# Shaping a nanobody interface on the dehydratase FabZ

The target is a 3-hydroxyacyl-ACP dehydratase of the FabZ family, from Pseudoalteromonas.

Target sequence: MNIEYNQLIDRIIEHNSLDAIVCESEVPERAPIFEGHFPGNPIIPGVILIEMMAQAGGYIHMLSKNFEEMAYLATVRSAKFRSFVTPNQVLTIRSKIAHHGDGYLICKAKIYDATGAVVADSELMLKLQRFANEQMRSHIKNIALQAGWKGHDL

Starting nanobody sequence: QVKLQESGGGLVQPGESLTLSCAVSVRNFIPSLMGWYRQAPGKQREMVASILSSGSTDYLDSVKGRFTVSRDNTKNTVKLQMNSLKPEDTAIYYCNAQNIYIIGILDYWGQGTQVTVSS

Structure prediction before any mutation:
Amino acid sequence: MNIEYNQLIDRIIEHNSLDAIVCESEVPERAPIFEGHFPGNPIIPGVILIEMMAQAGGYIHMLSKNFEEMAYLATVRSAKFRSFVTPNQVLTIRSKIAHHGDGYLICKAKIYDATGAVVADSELMLKLQRFANEQMRSHIKNIALQAGWKGHDL
Amino acid sequence: QVKLQESGGGLVQPGESLTLSCAVSVRNFIPSLMGWYRQAPGKQREMVASILSSGSTDYLDSVKGRFTVSRDNTKNTVKLQMNSLKPEDTAIYYCNAQNIYIIGILDYWGQGTQVTVSS
């Protein structure tokens, strides 16, 4: 992950169109956010874990629809943080669409550590809107391609 | 509390150069897209130049070859080098930054800096 760039998904491992996704993300050893959260005890803030789960959920729709719409977080229906997430580990993020609404998704997600333990989970409402501009659409699509998306389901 | 602070505007003669600069007030947030828009009196605001955090750029056709946008993600700044200025470049120039991941589309604007090219 690159927190300063808001790029929280490093790899797209599996995608099932309009259904589910599996992603991976590496927690860096150092990041500016760890200077304040917490000095001498670096921990990923819970809001970053929520954004990570939102990005994974958003990819389910965006990959399936070739980025016709952006999915962004409208509501956190629930979030649970079960363990602290510290630097120098690989996280697995699993998300599925629980409900397709008119212009929104309900996504359920879990984050797993390298041991397979659940460190966080959520239920998120993602709103669907057209991208504000083509540059941003192309940028987000290129991030997904760099993360291993082949332009079709994996 | 993201703020965009512009500088470098002024009054110049045709053919002269200016450099506009814009700084993002925080370093733990690097916008996905930064750019410059301009608005002349009685006209709509138009994109002049934009730059992704990756370094990829886009330009308004009428400024291609004269203007260069650049950014420094370490300093969290964006610059517009304006060469061969013309009277039609006279406008208020606005810095813009965009990010769309946390709360939807986060669109930040500077207060604007006046560029006047005398006729």

The site combines several target helices with the strand around M70. Initially, the nanobody's CDR1 touches target E4, Y5, E35, Q135 and M136; CDR2 touches Y5, Q135 and H139; and CDR3 touches N6, M70, N133 and M136. Numbering is sequential along each chain and follows no antibody scheme.

Nothing here is measured: all structures and effects on binding are computational predictions. Replacements are always in the binder, and each mutant is built on and compared with the best design so far, called the reference.

## 1. I103V and G104R

In CDR3, I103 only grazes target Y72 and L73, and G104 grazes Y72. With I103V and G104R, predicted affinity is higher, and this mutant becomes the reference.

The binder shifts. V103 packs against target A54, Q55, A71 and L73 and forms a backbone hydrogen bond with L73, while R104 makes a salt bridge to target E51. Binder I30 loses its hold on target E4 and Y5, but S32 and I100 gain H139, and I102 gains Y59. Anchoring CDR3 probably outweighs the loss, though the replacements cannot be credited separately.

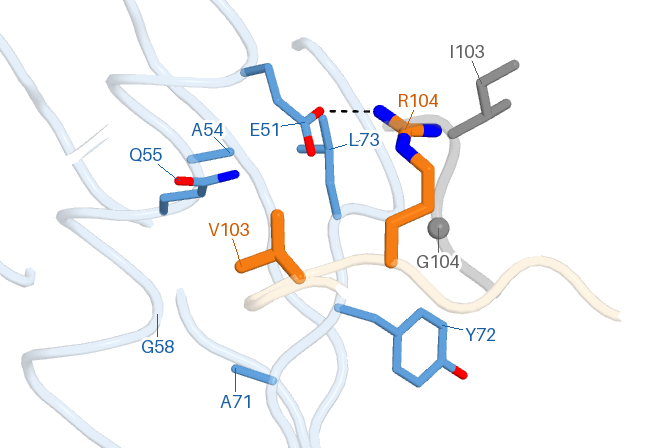
I103V and G104R near target E51, A54, Q55 and L73, with the old binder laid onto the new pose; old side chains are gray, new ones orange and target residues blue. Dashes in these pictures mark polar contacts in a single prediction; only those that persist from model to model count as bonds in the text.

## 2. D58K, I102P and I105T

D58 in CDR2 brushes target Q135. In CDR3, I102 packs against target Q55, Y59, I140 and I143, and I105 against M70 and M136. Together, D58K, I102P and I105T are expected to reduce affinity sharply.

K58 rests on target Q135 and T105 adds Y72, but P102 loses both isoleucines. The lost hydrophobic packing and proline's constrained backbone are plausible causes, although neither is isolated.

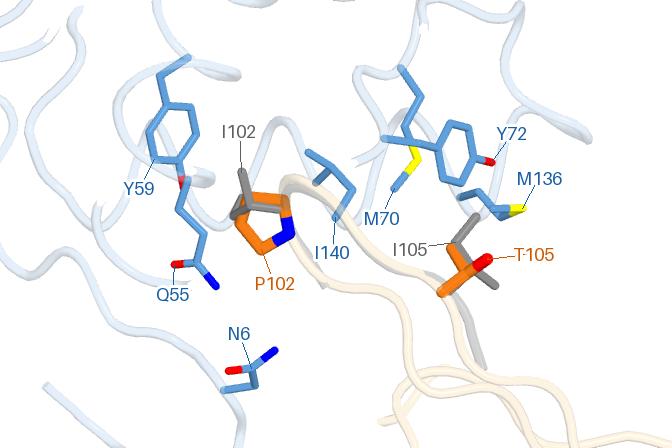
I102P and I105T with target Q55, Y59, M70, Y72, M136 and I140.

## 3. V103H

V103 sits among target A54, Q55, A71 and L73, its backbone bonded to L73. The V103H mutant is expected to be a much weaker binder.

No reliable pose emerges. Histidine is larger and more polar than valine, and probably fits poorly in this close, largely nonpolar space.

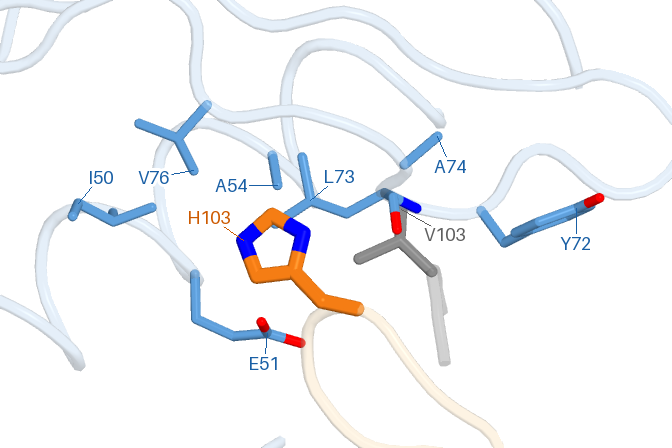
V103H laid onto the reference pose, near target E51, A54, Y72 and L73.

## 4. V103F

V103F gives the same valine, next to target A54 and L73, an aromatic substitute. Predicted affinity is far lower.

Again the complex cannot be modelled with confidence. Phenylalanine is hydrophobic, so the two ring replacements together suggest that size or shape is the obstacle.

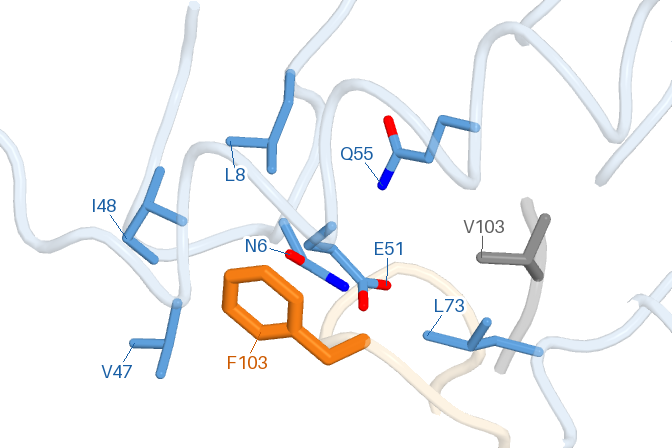
V103F laid onto the reference pose, near target V47, I48, E51, Q55 and L73.

## 5. F29G, S32A and R104S

In CDR1, F29 lies against target Y5 and S32 against H139, while R104 in CDR3 pairs with target E51. Combining F29G, S32A and R104S yields a mutant that underperforms badly in silico.

Its placement is uncertain. Serine cannot form the salt bridge, which is one likely cost, but the CDR1 replacements may also contribute.

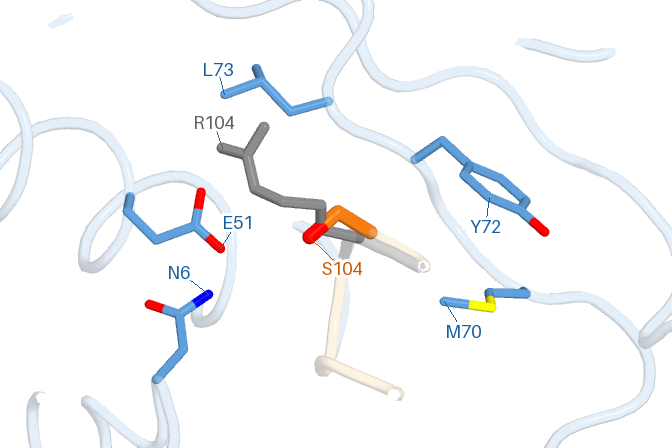
R104S with target N6, E51, M70, Y72 and L73.

## 6. F29E, D58N and Y101D

F29 contacts target Y5, D58 skims Q135, and Y101 in CDR3 packs against Y5 and N6. F29E, D58N and Y101D are expected to reduce affinity greatly.

No dependable pose is found. Trading two aromatic rings for carboxylates may sacrifice packing and bring negative charge too near target E4 and E51.

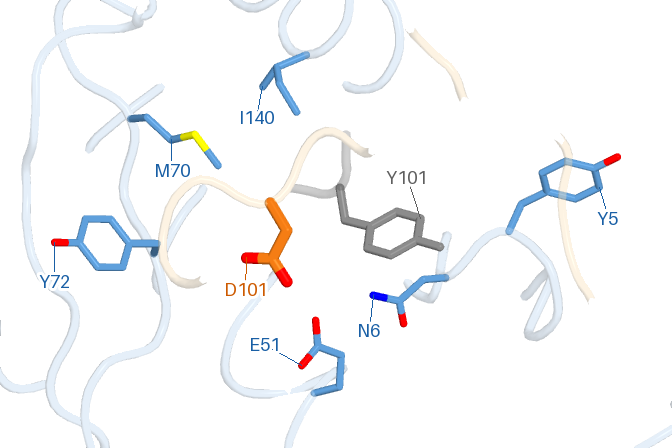
Y101D laid onto the reference pose, near target Y5, N6 and E51.

## 7. I105V

I105 in CDR3 rests on target M70 and M136. I105V, which removes one carbon, is expected to enhance affinity and is carried forward.

V105 keeps both methionines and adds target Y72. The shorter branch may settle better against the strand. T105 reaches the same residues in mutant 2, however, so this contact alone does not ensure a gain.

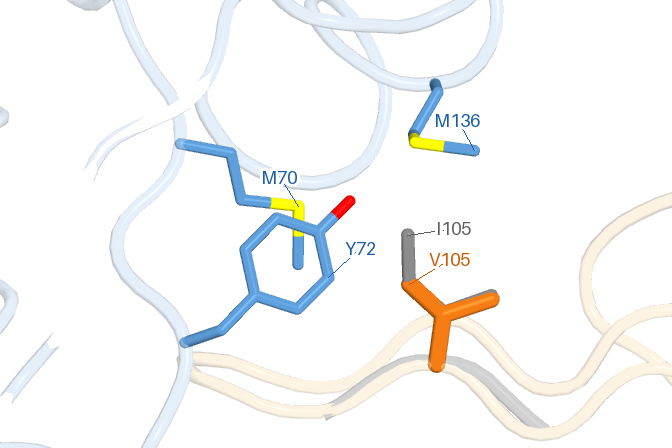
I105V with target M70, Y72 and M136.

## 8. L33W, S50N and Q98E

L33 in CDR1 packs against target Q135, S50 in CDR2 hydrogen-bonds to it, and Q98 in CDR3 lightly touches M136. With L33W, S50N and Q98E, predicted affinity is much lower.

The mutant has no well-defined pose. Two larger side chains may crowd target Q135, though the added charge could also matter.

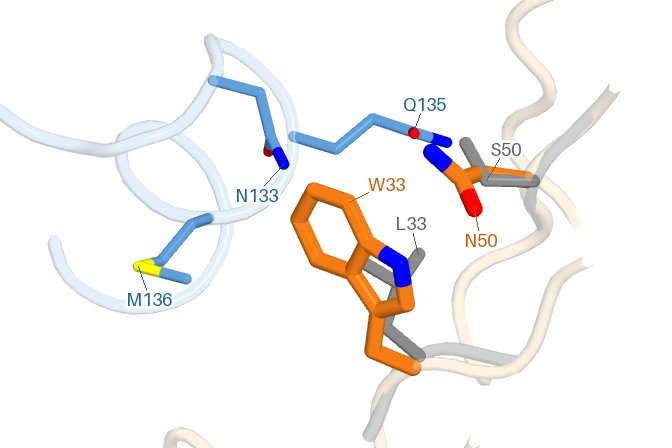
L33W and S50N laid onto the reference pose, near target N133, Q135 and M136.

## 9. R104N

R104N alters only the arginine that pairs with target E51. The result is expected to be a far weaker binder.

Short, neutral N104 loses the salt bridge and merely brushes target M70 and Y72. This single replacement is good evidence that arginine's reach and positive charge matter here.

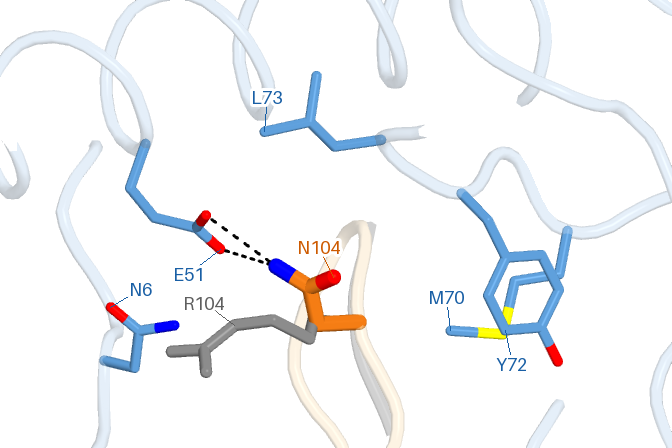
R104N with target E51, M70, Y72 and L73.

## 10. L52S, Y101H and I102V

L52 in CDR2 lies on target Q135, Y101 on Y5 and N6, and I102 on Q55, Y59, I140 and I143. The mutant carrying L52S, Y101H and I102V underperforms in silico.

S52 hardly reaches target Q135. H101 gains a hydrogen bond to N6 but loses Y5, V102 loses I140, and neighboring V103 no longer packs against L73. One new bond apparently cannot offset the thinner packing.

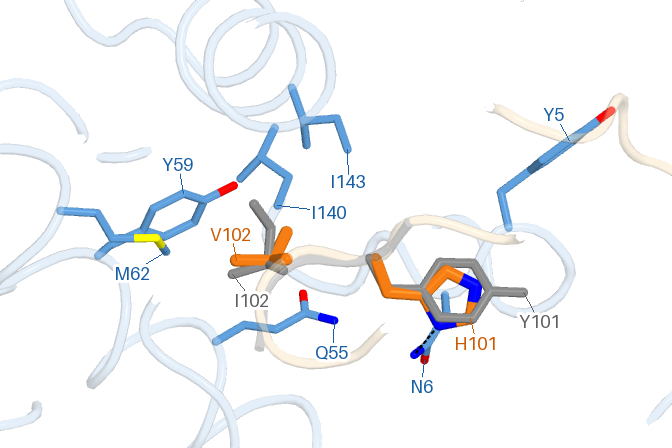
Y101H and I102V with target Y5, N6, Q55, Y59, I140 and I143.

## 11. S32R

S32 in CDR1 sits against target H139. S32R is expected to reduce affinity severely.

No convincing pose remains. A long, charged side chain probably lacks room against this helix.

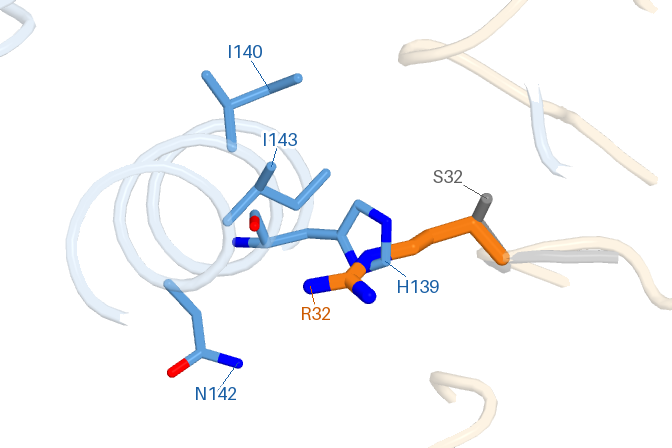
S32R laid onto the reference pose, near target H139, I140, N142 and I143.

## 12. I30A and S32T

In CDR1, I30 makes only marginal contact with target Y5, and S32 meets H139. I30A with S32T gives far lower predicted affinity.

A30 packs against target Y5 and T32 keeps H139, but binder S56 loses a backbone hydrogen bond to target Q135. Threonine's extra methyl may displace the binder, although the contacts do not explain so large a drop.

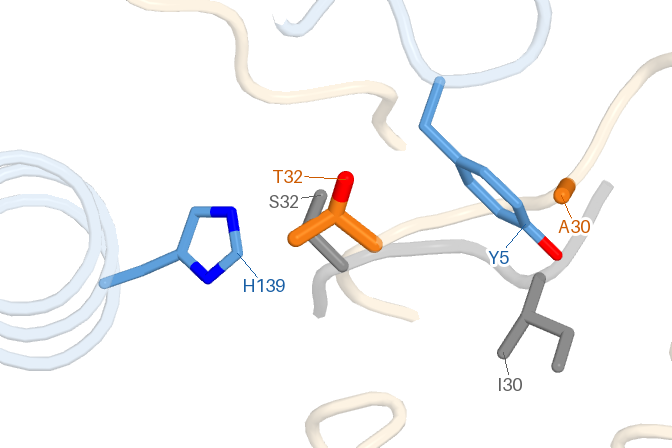
I30A and S32T with target Y5 and H139.

## 13. F29S

In the present reference, F29 in CDR1 has no persistent target contact. F29S outperforms in silico and becomes the new reference.

S29 packs against target E4 and Y5, while binder N28 gains target P32 and I30 settles on Y5. Removing the ring may let the loop approach more closely. Glycine and glutamate also remove it, in mutants 5 and 6, but accompanying replacements obscure their effects.

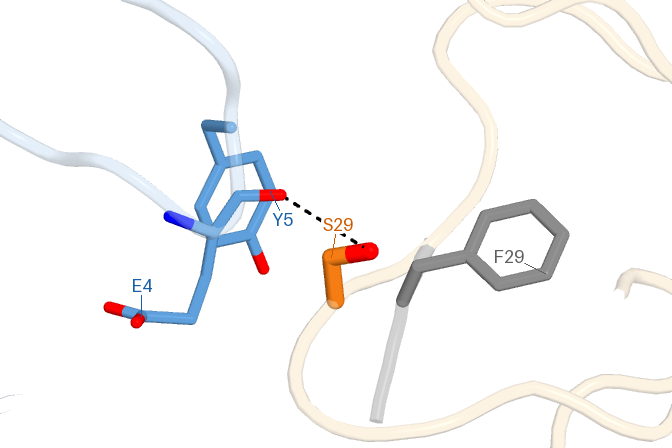
F29S with target E4 and Y5.

## 14. V103T and R104G

V103 packs between target A54 and Q55 and the strand bearing L73, and R104 pairs with E51. With V103T and R104G, the design is expected to be a much weaker binder.

The pose becomes unreliable. Given mutant 9, losing arginine could suffice, so little can be concluded about threonine.

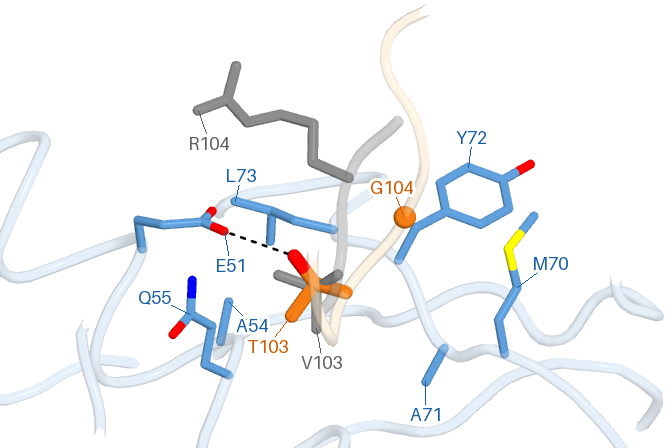
V103T and R104G with target E51, A54, Q55, A71 and L73.

## 15. I30V, S56D and T57I

I30 in CDR1 rests on target Y5. In CDR2, S56 makes a backbone hydrogen bond to target Q135, which T57 just touches. I30V, S56D and T57I are expected to enhance affinity, and all three enter the reference.

V30 retains target Y5, and I57 remains peripheral. D56 keeps the backbone bond and adds another hydrogen bond to Q135, whose amide suits a carboxylate partner. That is the most visible explanation, but no mutant isolates it.

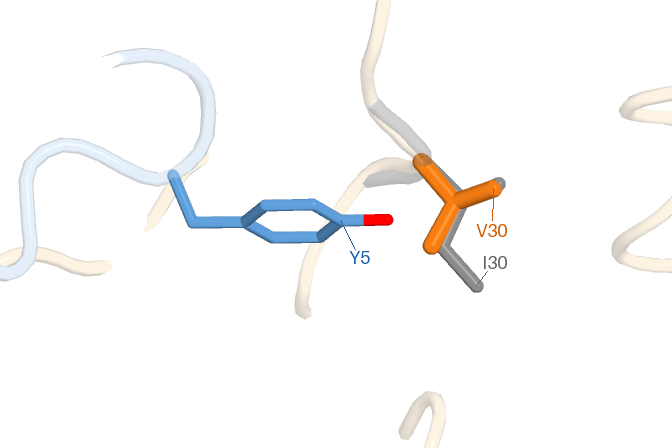
I30V with target Y5.

## 16. D58K and V103T

D58 now packs against target Q135, and V103 against A54, Q55, A71, Y72 and L73. Predicted affinity is far lower with D58K and V103T.

T103 keeps the backbone bond to target L73 and hydrogen-bonds to E51, but loses its packing on the strand. K58 only grazes Q135, binder S50 and D56 lose their backbone bonds to it, and I102 loses target I143. A hydroxyl in a nonpolar space or the charge reversal could be responsible; D58K also appears in mutant 2.

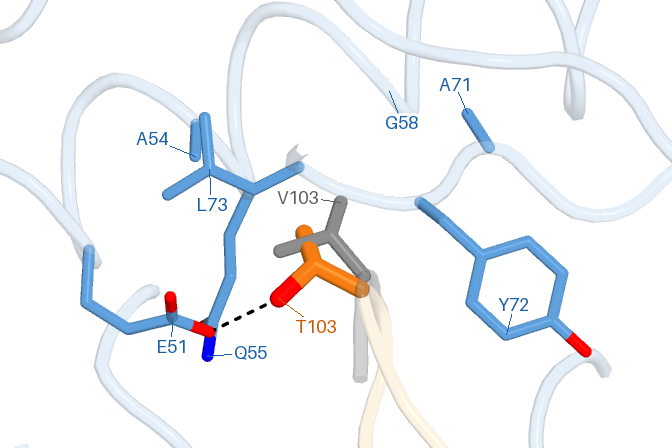
V103T with target E51, A54, Q55, A71, Y72 and L73.

## 17. N28R

N28 in CDR1 touches target E4 and P32. N28R leaves predicted affinity essentially unchanged, and the reference keeps asparagine.

R28 touches the same residues without forming a salt bridge. Nearby acidic residues apparently do not guarantee a benefit from positive charge.

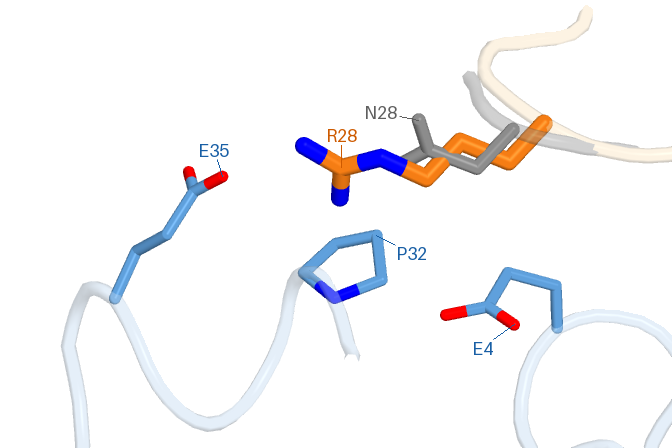
N28R with target E4, P32 and E35.

## The resulting design

Mutant 15 is the best overall, carrying F29S, I30V, S56D, T57I, I103V, G104R and I105V. Its interface is modelled with confidence, and it is expected to be a far stronger binder than the starting nanobody.

Final sequence: QVKLQESGGGLVQPGESLTLSCAVSVRNSVPSLMGWYRQAPGKQREMVASILSSGDIDYLDSVKGRFTVSRDNTKNTVKLQMNSLKPEDTAIYYCNAQNIYIVRVLDYWGQGTQVTVSS

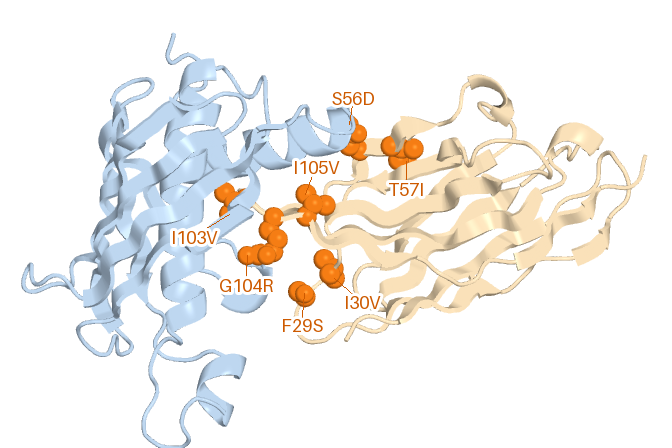
The final complex, with the target pale blue, the binder pale orange and side chains that differ from the start as orange spheres.

## What the target wants from a binder

The predictions favor an interface centered on CDR3. Position 103 suits a compact, nonpolar valine, packed between target A54, Q55 and the strand, with its backbone bonded to L73. Position 104 calls for arginine to reach target E51, and 105 for valine against M70, Y72 and M136. Binder I100, Y101 and I102 supply further packing on target Y5, Y59, I140 and I143.

In CDR1, the favored residues are small: serine at 29 and valine at 30 beside target Y5, and serine at 32 against H139. In CDR2, the favored arrangement surrounds target Q135 with hydrogen bonds from S50 and D56 and packing from L52 and D58.

The clearest things to avoid are rings at 103, arginine at 32 and loss of the salt bridge at 104. Combined replacements also argue, less decisively, against threonine at 103, lysine at 58 and smaller side chains at 101 and 102.